Minibinder variants against a YbhB/YbcL family Raf kinase inhibitor-like protein

Target sequence: MGDLSIRTSSFTHGEEIPEKFTKEGADVSPELTIGGAPDDAASLAVIVDDPDAPNATFTHWTIWNLPPDTVEIPADVPTTEAVTTLGDASQGQNDFGDVGYGGPRPPKGHGPHEYRFRLLAVDTTLDLPPGGPRRELDNALAGHVLAEDRFTGIFEWS

Starting binder: RISPEESRERHDEVEKKFEELMKNYSRETTREIIAELAKKAAAEGERALAEGANYVYHYYLDDR

Computed backbone of the complex, before any changes:
Amino acid sequence: MGDLSIRTSSFTHGEEIPEKFTKEGADVSPELTIGGAPDDAASLAVIVDDPDAPNATFTHWTIWNLPPDTVEIPADVPTTEAVTTLGDASQGQNDFGDVGYGGPRPPKGHGPHEYRFRLLAVDTTLDLPPGGPRRELDNALAGHVLAEDRFTGIFEWS
Amino acid sequence: RISPEESRERHDEVEKKFEELMKNYSRETTREIIAELAKKAAAEGERALAEGANYVYHYYLDDR
Repeated sequence: MGDLSIRTSSFTHGEEIPEKFTKEGADVSPELTIGGAPDDAASLAVIVDDPDAPNATFTHWTIWNLPPDTVEIPADVPTTEAVTTLGDASQGQNDFGDVGYGGPRPPKGHGPHEYRFRLLAVDTTLDLPPGGPRRELDNALAGHVLAEDRFTGIFEWS
Repeated sequence: RISPEESRERHDEVEKKFEELMKNYSRETTREIIAELAKKAAAEGERALAEGANYVYHYYLDDR
């Protein structure tokens, strides 16, 4: 119900994202710890985006069809359409044009941007091909989300 | 993977191109030119250039 949770051990909610997880560093996904998925969840999804982008929300990562009993996502998830070590979960295209995680790169001089790491519990597995854009995932999720949790991090070009 | 240095170089290159295009063309035309750059760079395997072009498109030109 309200017990779904997502967190990372790499940084504190609302605080700076380490450079390792950004375009200024290794550009790899952070590790994630998940708990409290509803008993009727059939799958989980994670969406990372930047709502502070000047025109529209910038999508950094989409991954869906994670097993509902997933409790940990390791750092540096492979940037492949299917992730065999995560129950063949599917990844979509981020707004850099690549599959999988693409880290923060806020514009120089714009101050810090807030990045949302969103976890969704889903009542079905999605019949959605991997590699597609955020809008297709949103359409497939509509009406199927049982619960959501999130944390945020900030990053600024310095 | 693309090195941080190459990623930054191509990003700066596309931002410079974006600035020049905005001096000479409408926002709509600039959007089309940058979108085509992203598509062409991806097709040619120029991943850092495609990354920079998609960034400029989505941060500055996408009207969603």

Every structure here was predicted, and every statement about binding was inferred from those predictions rather than measured.

The first variant carried Y59V, in the binder's third helix. Tyr59 had rested against target Ala53, Pro54, Phe58 and Pro107, with hydrogen bonds to Asp50 and, through its backbone, Asn55. Predicted binding was reduced, and the starting design remained the incumbent. No reliable docked structure emerged, perhaps because valine is too short to fill this largely nonpolar patch and is poorly suited to helices.

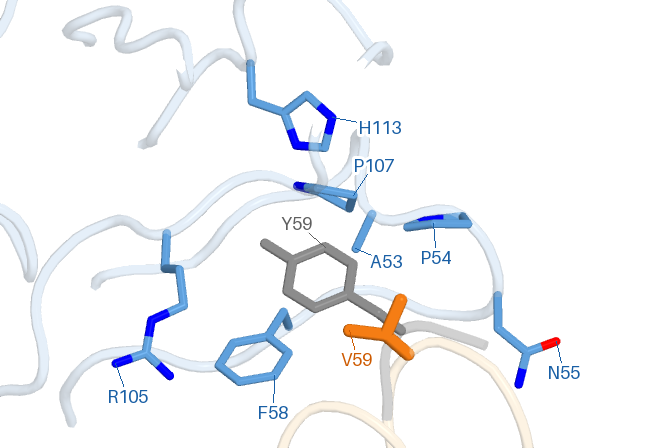
Y59V near target Ala53, Pro54, Phe58 and Pro107, with the old side chain gray, the new one orange and target residues blue. In every panel, a dashed line is a polar contact in that particular model; the text follows the consensus of the predictions, so the two can differ.

H11F, in the first helix, replaced a histidine that lay against target Arg105. Computed binding went up, and this variant became the incumbent. Phe11 touched both Arg105 and target Phe96, suggesting that a nonpolar ring suited the space between them. Binder Asp12 and Glu15 also gained salt bridges to Arg105, while binder Ser7 and Tyr55 lost their hydrogen bonds to it. Binder Arg47 stayed against target Asp98 but no longer formed a salt bridge.

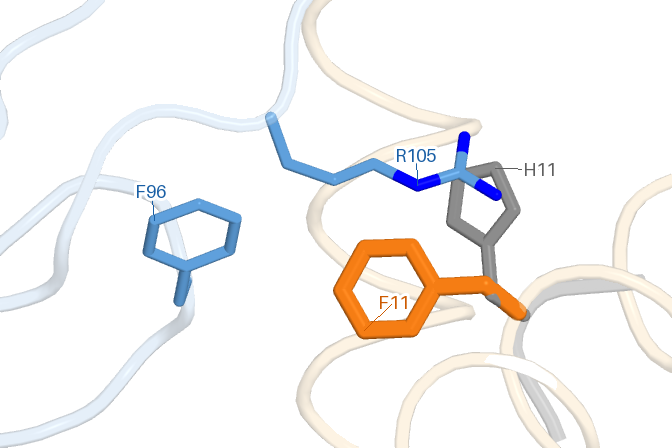
H11F beside target Phe96 and Arg105.

E15D and E51P were tried together. Glu15 had paired with target Arg105, while Glu51, in the third helix, had formed a salt bridge with target Lys23 and contacted Phe96 and Asp98, near the like charges of Asp27 and Asp98. The variant was expected to be a much weaker binder and was dropped. Its placement on the target was uncertain. Proline, which removes the charge and disrupts helices, was the likelier cause, though the pair could not establish that.

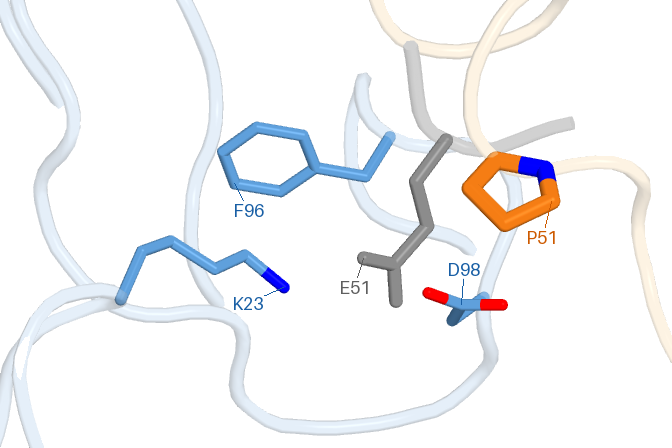
E51P near target Lys23, Phe96 and Asp98, with the variant superimposed on the earlier design's pose.

The next variant combined P4L, in the first helix, with H58Q, in the third. Pro4 had touched target Glu24, and His58 had sat against target Phe58 and Asp95. The modelled interface deteriorated sharply, so neither mutation was kept. Leu4 and Gln58 retained the same partners, leaving the drop unexplained by the contacts.

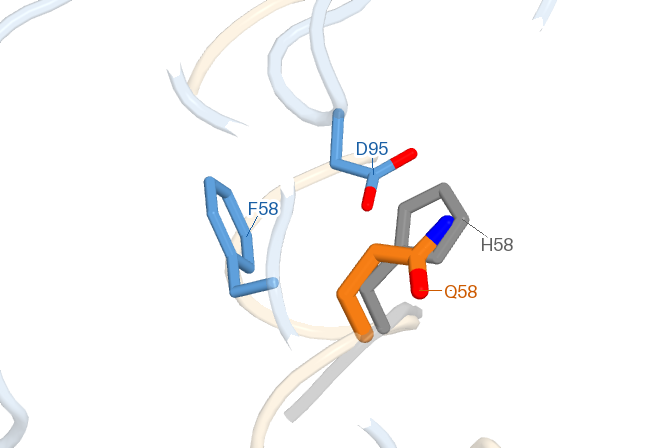
H58Q beside target Phe58 and Asp95.

D62S altered the loop at the binder's C-terminus, where Asp62 had only grazed target Asn55. Predicted binding was essentially unchanged, and the incumbent stood. Ser62 brushed target Asn55 and Ala56, so the negative charge apparently mattered little at this peripheral position.

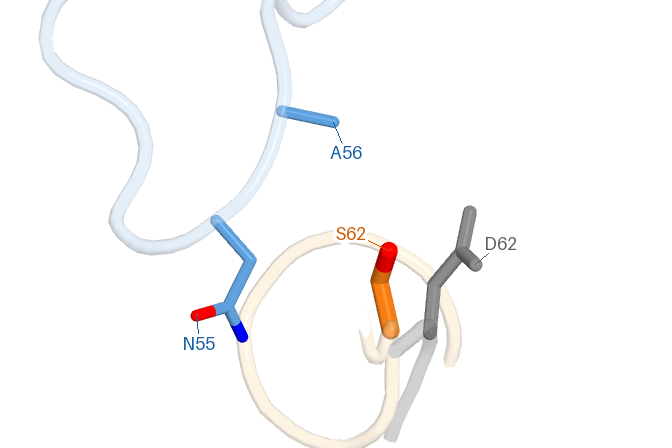
D62S near target Asn55 and Ala56.

F11Y was paired with L61F. Phe11 had nestled against target Phe96 and Arg105, while Leu61, at the end of the third helix, had hardly reached target Asn55. Computed binding went down steeply, and the pair was discarded. The complex could not be modelled with confidence. The added hydroxyl might have been hard to accommodate at position 11, or the ring too bulky at 61.

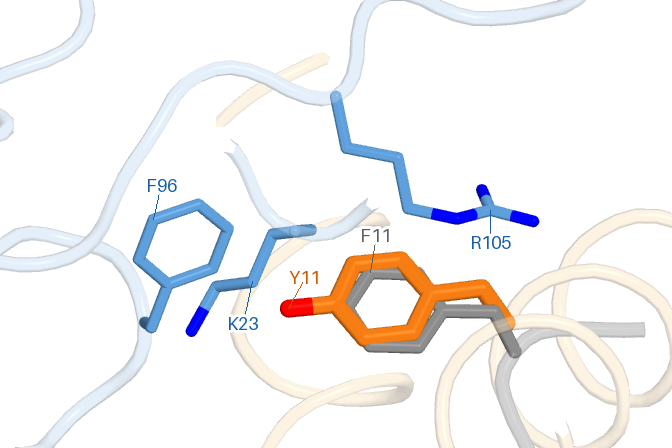
F11Y among target Lys23, Phe96 and Arg105.

E51K and D62L changed the glutamate paired with target Lys23 and the loop aspartate that skimmed target Asn55. Together they were predicted to be very harmful and were not retained. No dependable binding arrangement was found. Lysine might have suited the nearby acidic target residues, but it would also have faced a like charge in Lys23, a plausible cause that could not be separated from the effect of Leu62.

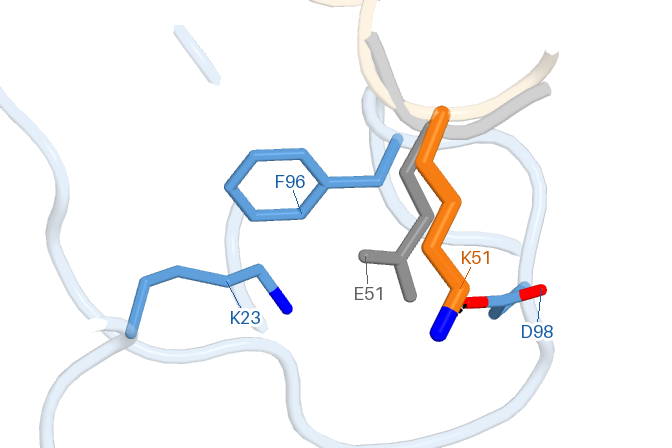
E51K near target Lys23, Phe96 and Asp98.

E51K was then combined with R64K. Besides removing the Glu51 bridge to target Lys23, this replaced the terminal arginine, which in the incumbent lay near the like charge of target Arg135. Predicted binding was again greatly reduced, and the incumbent stayed. The docking was once more uncertain. Since R64K preserved charge, suspicion fell on the shared reversal at position 51, although it was never tested alone.

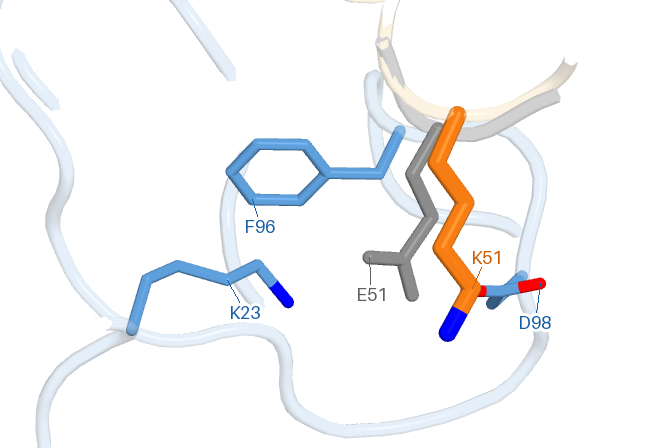
E51K, from the variant with R64K, beside target Lys23, Phe96 and Asp98.

P4D and R8F both fell in the first helix, where Pro4 had contacted target Glu24 and Arg8 had leaned on target Trp157. This variant was expected to be a far weaker binder and was set aside. The prediction did not settle on a trustworthy complex. Asp4 might have repelled Glu24, or a rigid ring might have fitted less well than the flexible arginine.

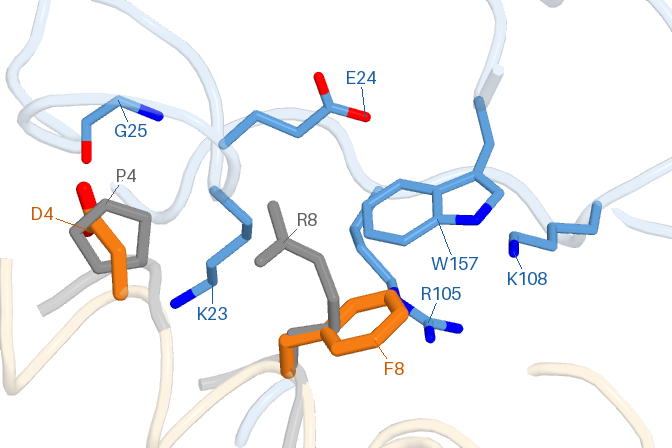
R8F and P4D near target Glu24, Gly25 and Trp157.

E15D was next joined by Y59M. Glu15 had bridged to target Arg105, and Tyr59 had covered the target's Ala53, Pro54, Phe58 and Pro107 while hydrogen bonding to Asp50 and Asn55. The modelled interface improved, and both mutations passed into the incumbent. Asp15 kept the salt bridge. Met59 gave up the bond to Asp50 but preserved the nonpolar contacts and a backbone bond to Asn55, probably because methionine, unlike valine, was long enough to span the patch. Binder Arg27 gained a hydrogen bond to Asn55, and binder Tyr55 reached target Phe58 and regained its bond to the Arg105 backbone, while binder Arg47 left target Asp98. Neither mutation could be credited individually.

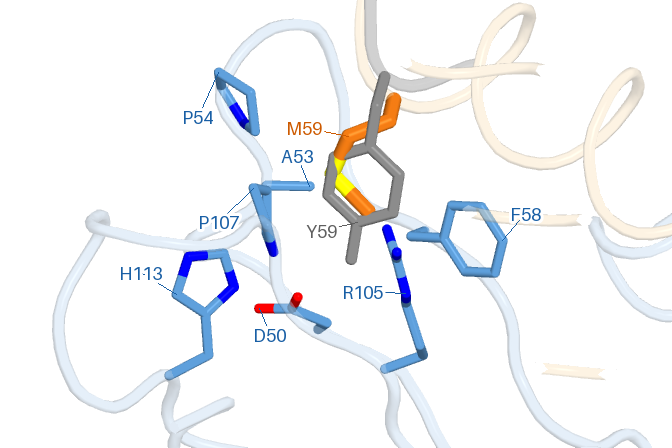
Y59M among target Asp50, Ala53, Pro54, Phe58 and Pro107.

H58N and D62S followed. His58 had lain against target Phe58 and Asp95, and the backbone of Asp62 by then formed a hydrogen bond with target Asn55. Predicted binding was improved, making this variant the incumbent. Asn58 kept both neighbours and added a hydrogen bond to the Asp95 backbone, Ser62 bonded to Asn55 through its side chain as well as its backbone, and binder Phe11 reached target Lys23. Short polar side chains seemed to fit both sites. The earlier neutrality of D62S hinted that Asn58 mattered more, but that test had used a different background.

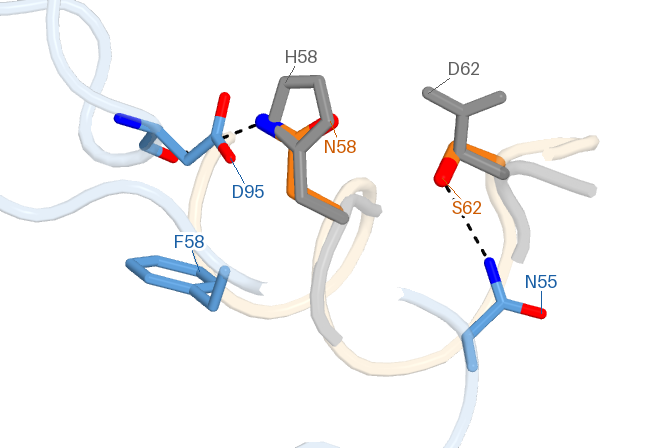
H58N and D62S beside target Asn55, Phe58 and Asp95.

E51P was then made alone, removing the glutamate that bridged to target Lys23 and rested on Phe96 and Asp98. It was predicted to be strongly harmful and was rejected. Pro51 lost the salt bridge and scarcely met the other residues. That loss, probably with distortion of the helix, appeared to outweigh any relief of repulsion from target Asp27 and Asp98.

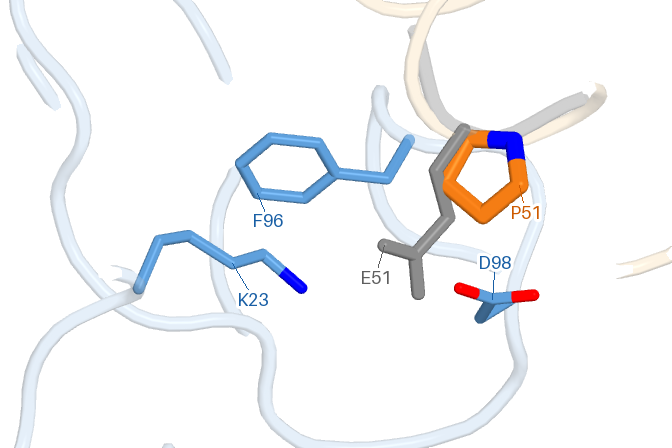
E51P beside target Lys23, Phe96 and Asp98.

N58L replaced the asparagine that touched target Phe58 and Asp95 and bonded to the latter's backbone. Computed binding went down sharply, so Asn58 stayed. The binder could not be placed reliably. Leucine cannot form that hydrogen bond, but His58 had managed without it, so the trouble may also have been a branched nonpolar group crowding the charged Asp95.

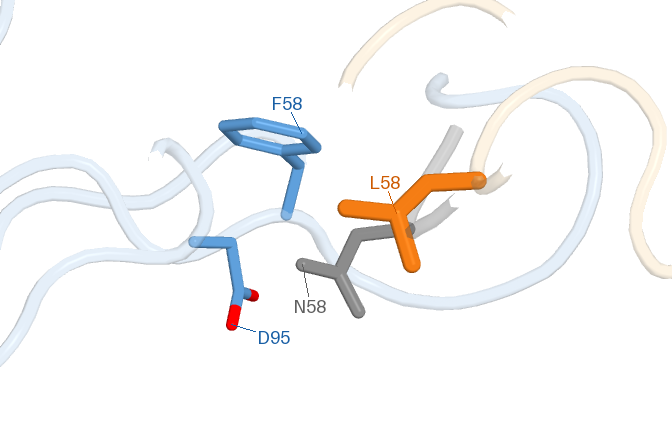
N58L near target Phe58 and Asp95.

E9R accompanied E51P in another variant. Glu9, in the first helix, had no consistent target partner, whereas Glu51 held the bridge to target Lys23. The modelled interface deteriorated greatly, and the incumbent was kept. Neither new residue made lasting contact with the target. Binder Ser7 gained a bond to the Lys23 backbone, while binder Asn54 lost its bond to the backbone of target Phe96 and touched Gly97. The pose had apparently shifted, and the proline alone could account for the decline.

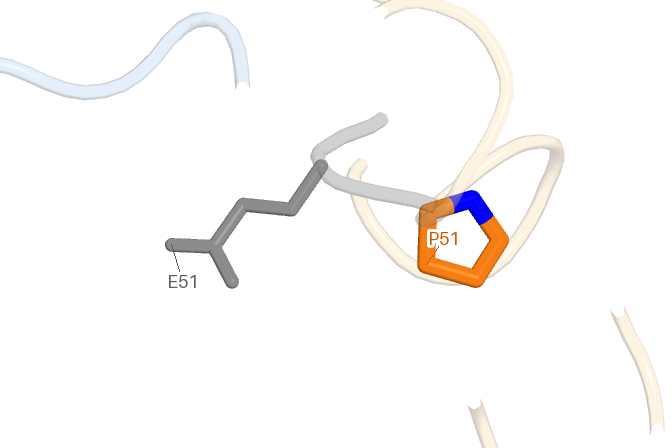
E51P with the old binder superimposed on the new pose, and no target residue close enough to be drawn.

A42K lengthened an alanine in the second helix that had made no regular contact with the target. The mutation was predicted to be harmless but offered no clear gain, and it was not adopted. Lys42 only brushed target Gln93 and Gly97, consistent with a position at the rim that had room to spare.

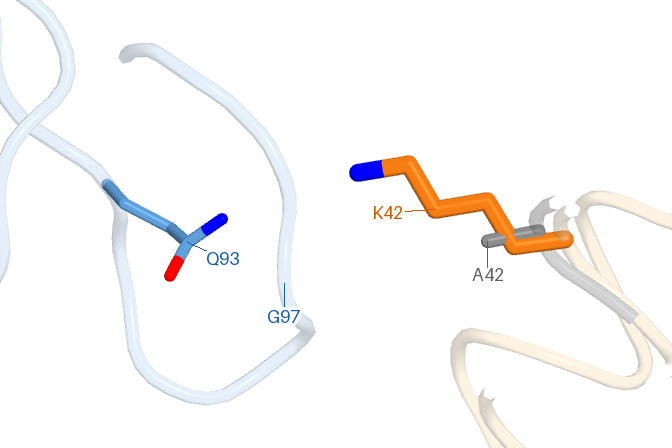
A42K near target Gln93 and Gly97.

A42K was also tested with E51P, changing both the noncontacting alanine and the glutamate paired with target Lys23. Predicted binding was severely reduced, and the incumbent held. Lys42 grazed target Gln93, while Pro51 made only faint contact with target Phe96 and Asp98. Given the single mutations, the proline was very likely responsible.

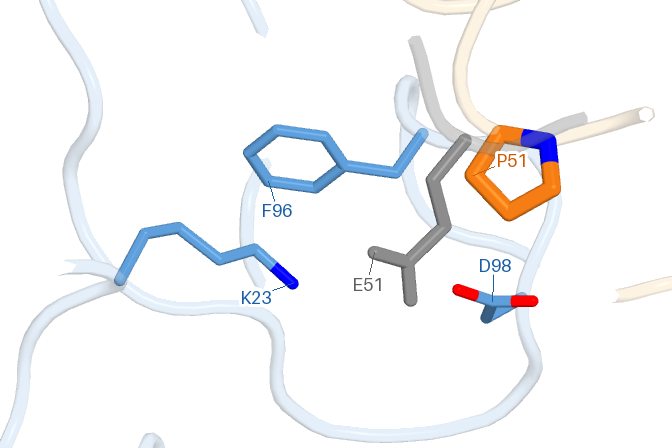
E51P, from the variant with A42K, near target Lys23, Phe96 and Asp98.

The best design overall carried H11F, E15D, H58N, Y59M and D62S. Its interface was modelled confidently, and it was expected to be a much stronger binder than the starting design.

Final binder: RISPEESRERFDEVDKKFEELMKNYSRETTREIIAELAKKAAAEGERALAEGANYVYNMYLSDR

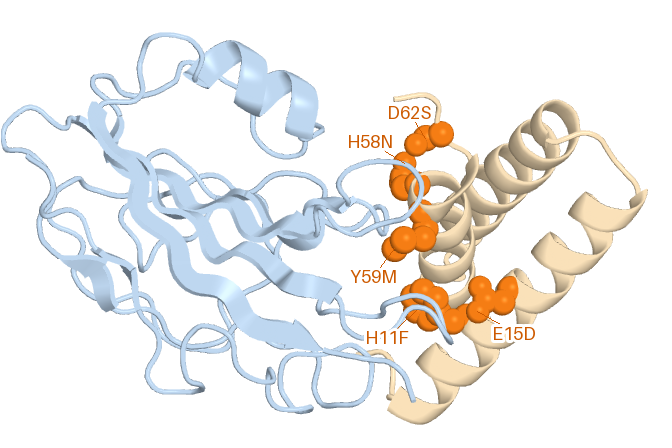
The final complex, with the target pale blue, the binder pale orange and side chains that differ from the start shown as orange spheres.

The predictions favored an interface carried by the binder's first and third helices. In the first, they favored phenylalanine at position 11, against target Lys23, Phe96 and Arg105, with acidic residues at 12 and 15 pairing with Arg105. In the third, they favored glutamate at 51 for target Lys23, the short polar asparagine at 58 for the Asp95 backbone, and a long hydrophobic side chain at 59 over Ala53, Pro54, Phe58 and Pro107. Binder Asn54, Tyr55 and Tyr60 also contacted the target but were never varied. Serine at 62 offered hydrogen bonds to target Asn55, and position 42 tolerated lysine.

The clearest things to avoid, according to the predictions, were proline at 51, leucine at 58 and valine at 59. Lysine at 51 was also suspect. Tyrosine at 11, glutamine at 58 and the substitutions at 4, 8 and 61 appeared only in unfavorable pairs, so their individual effects remained uncertain.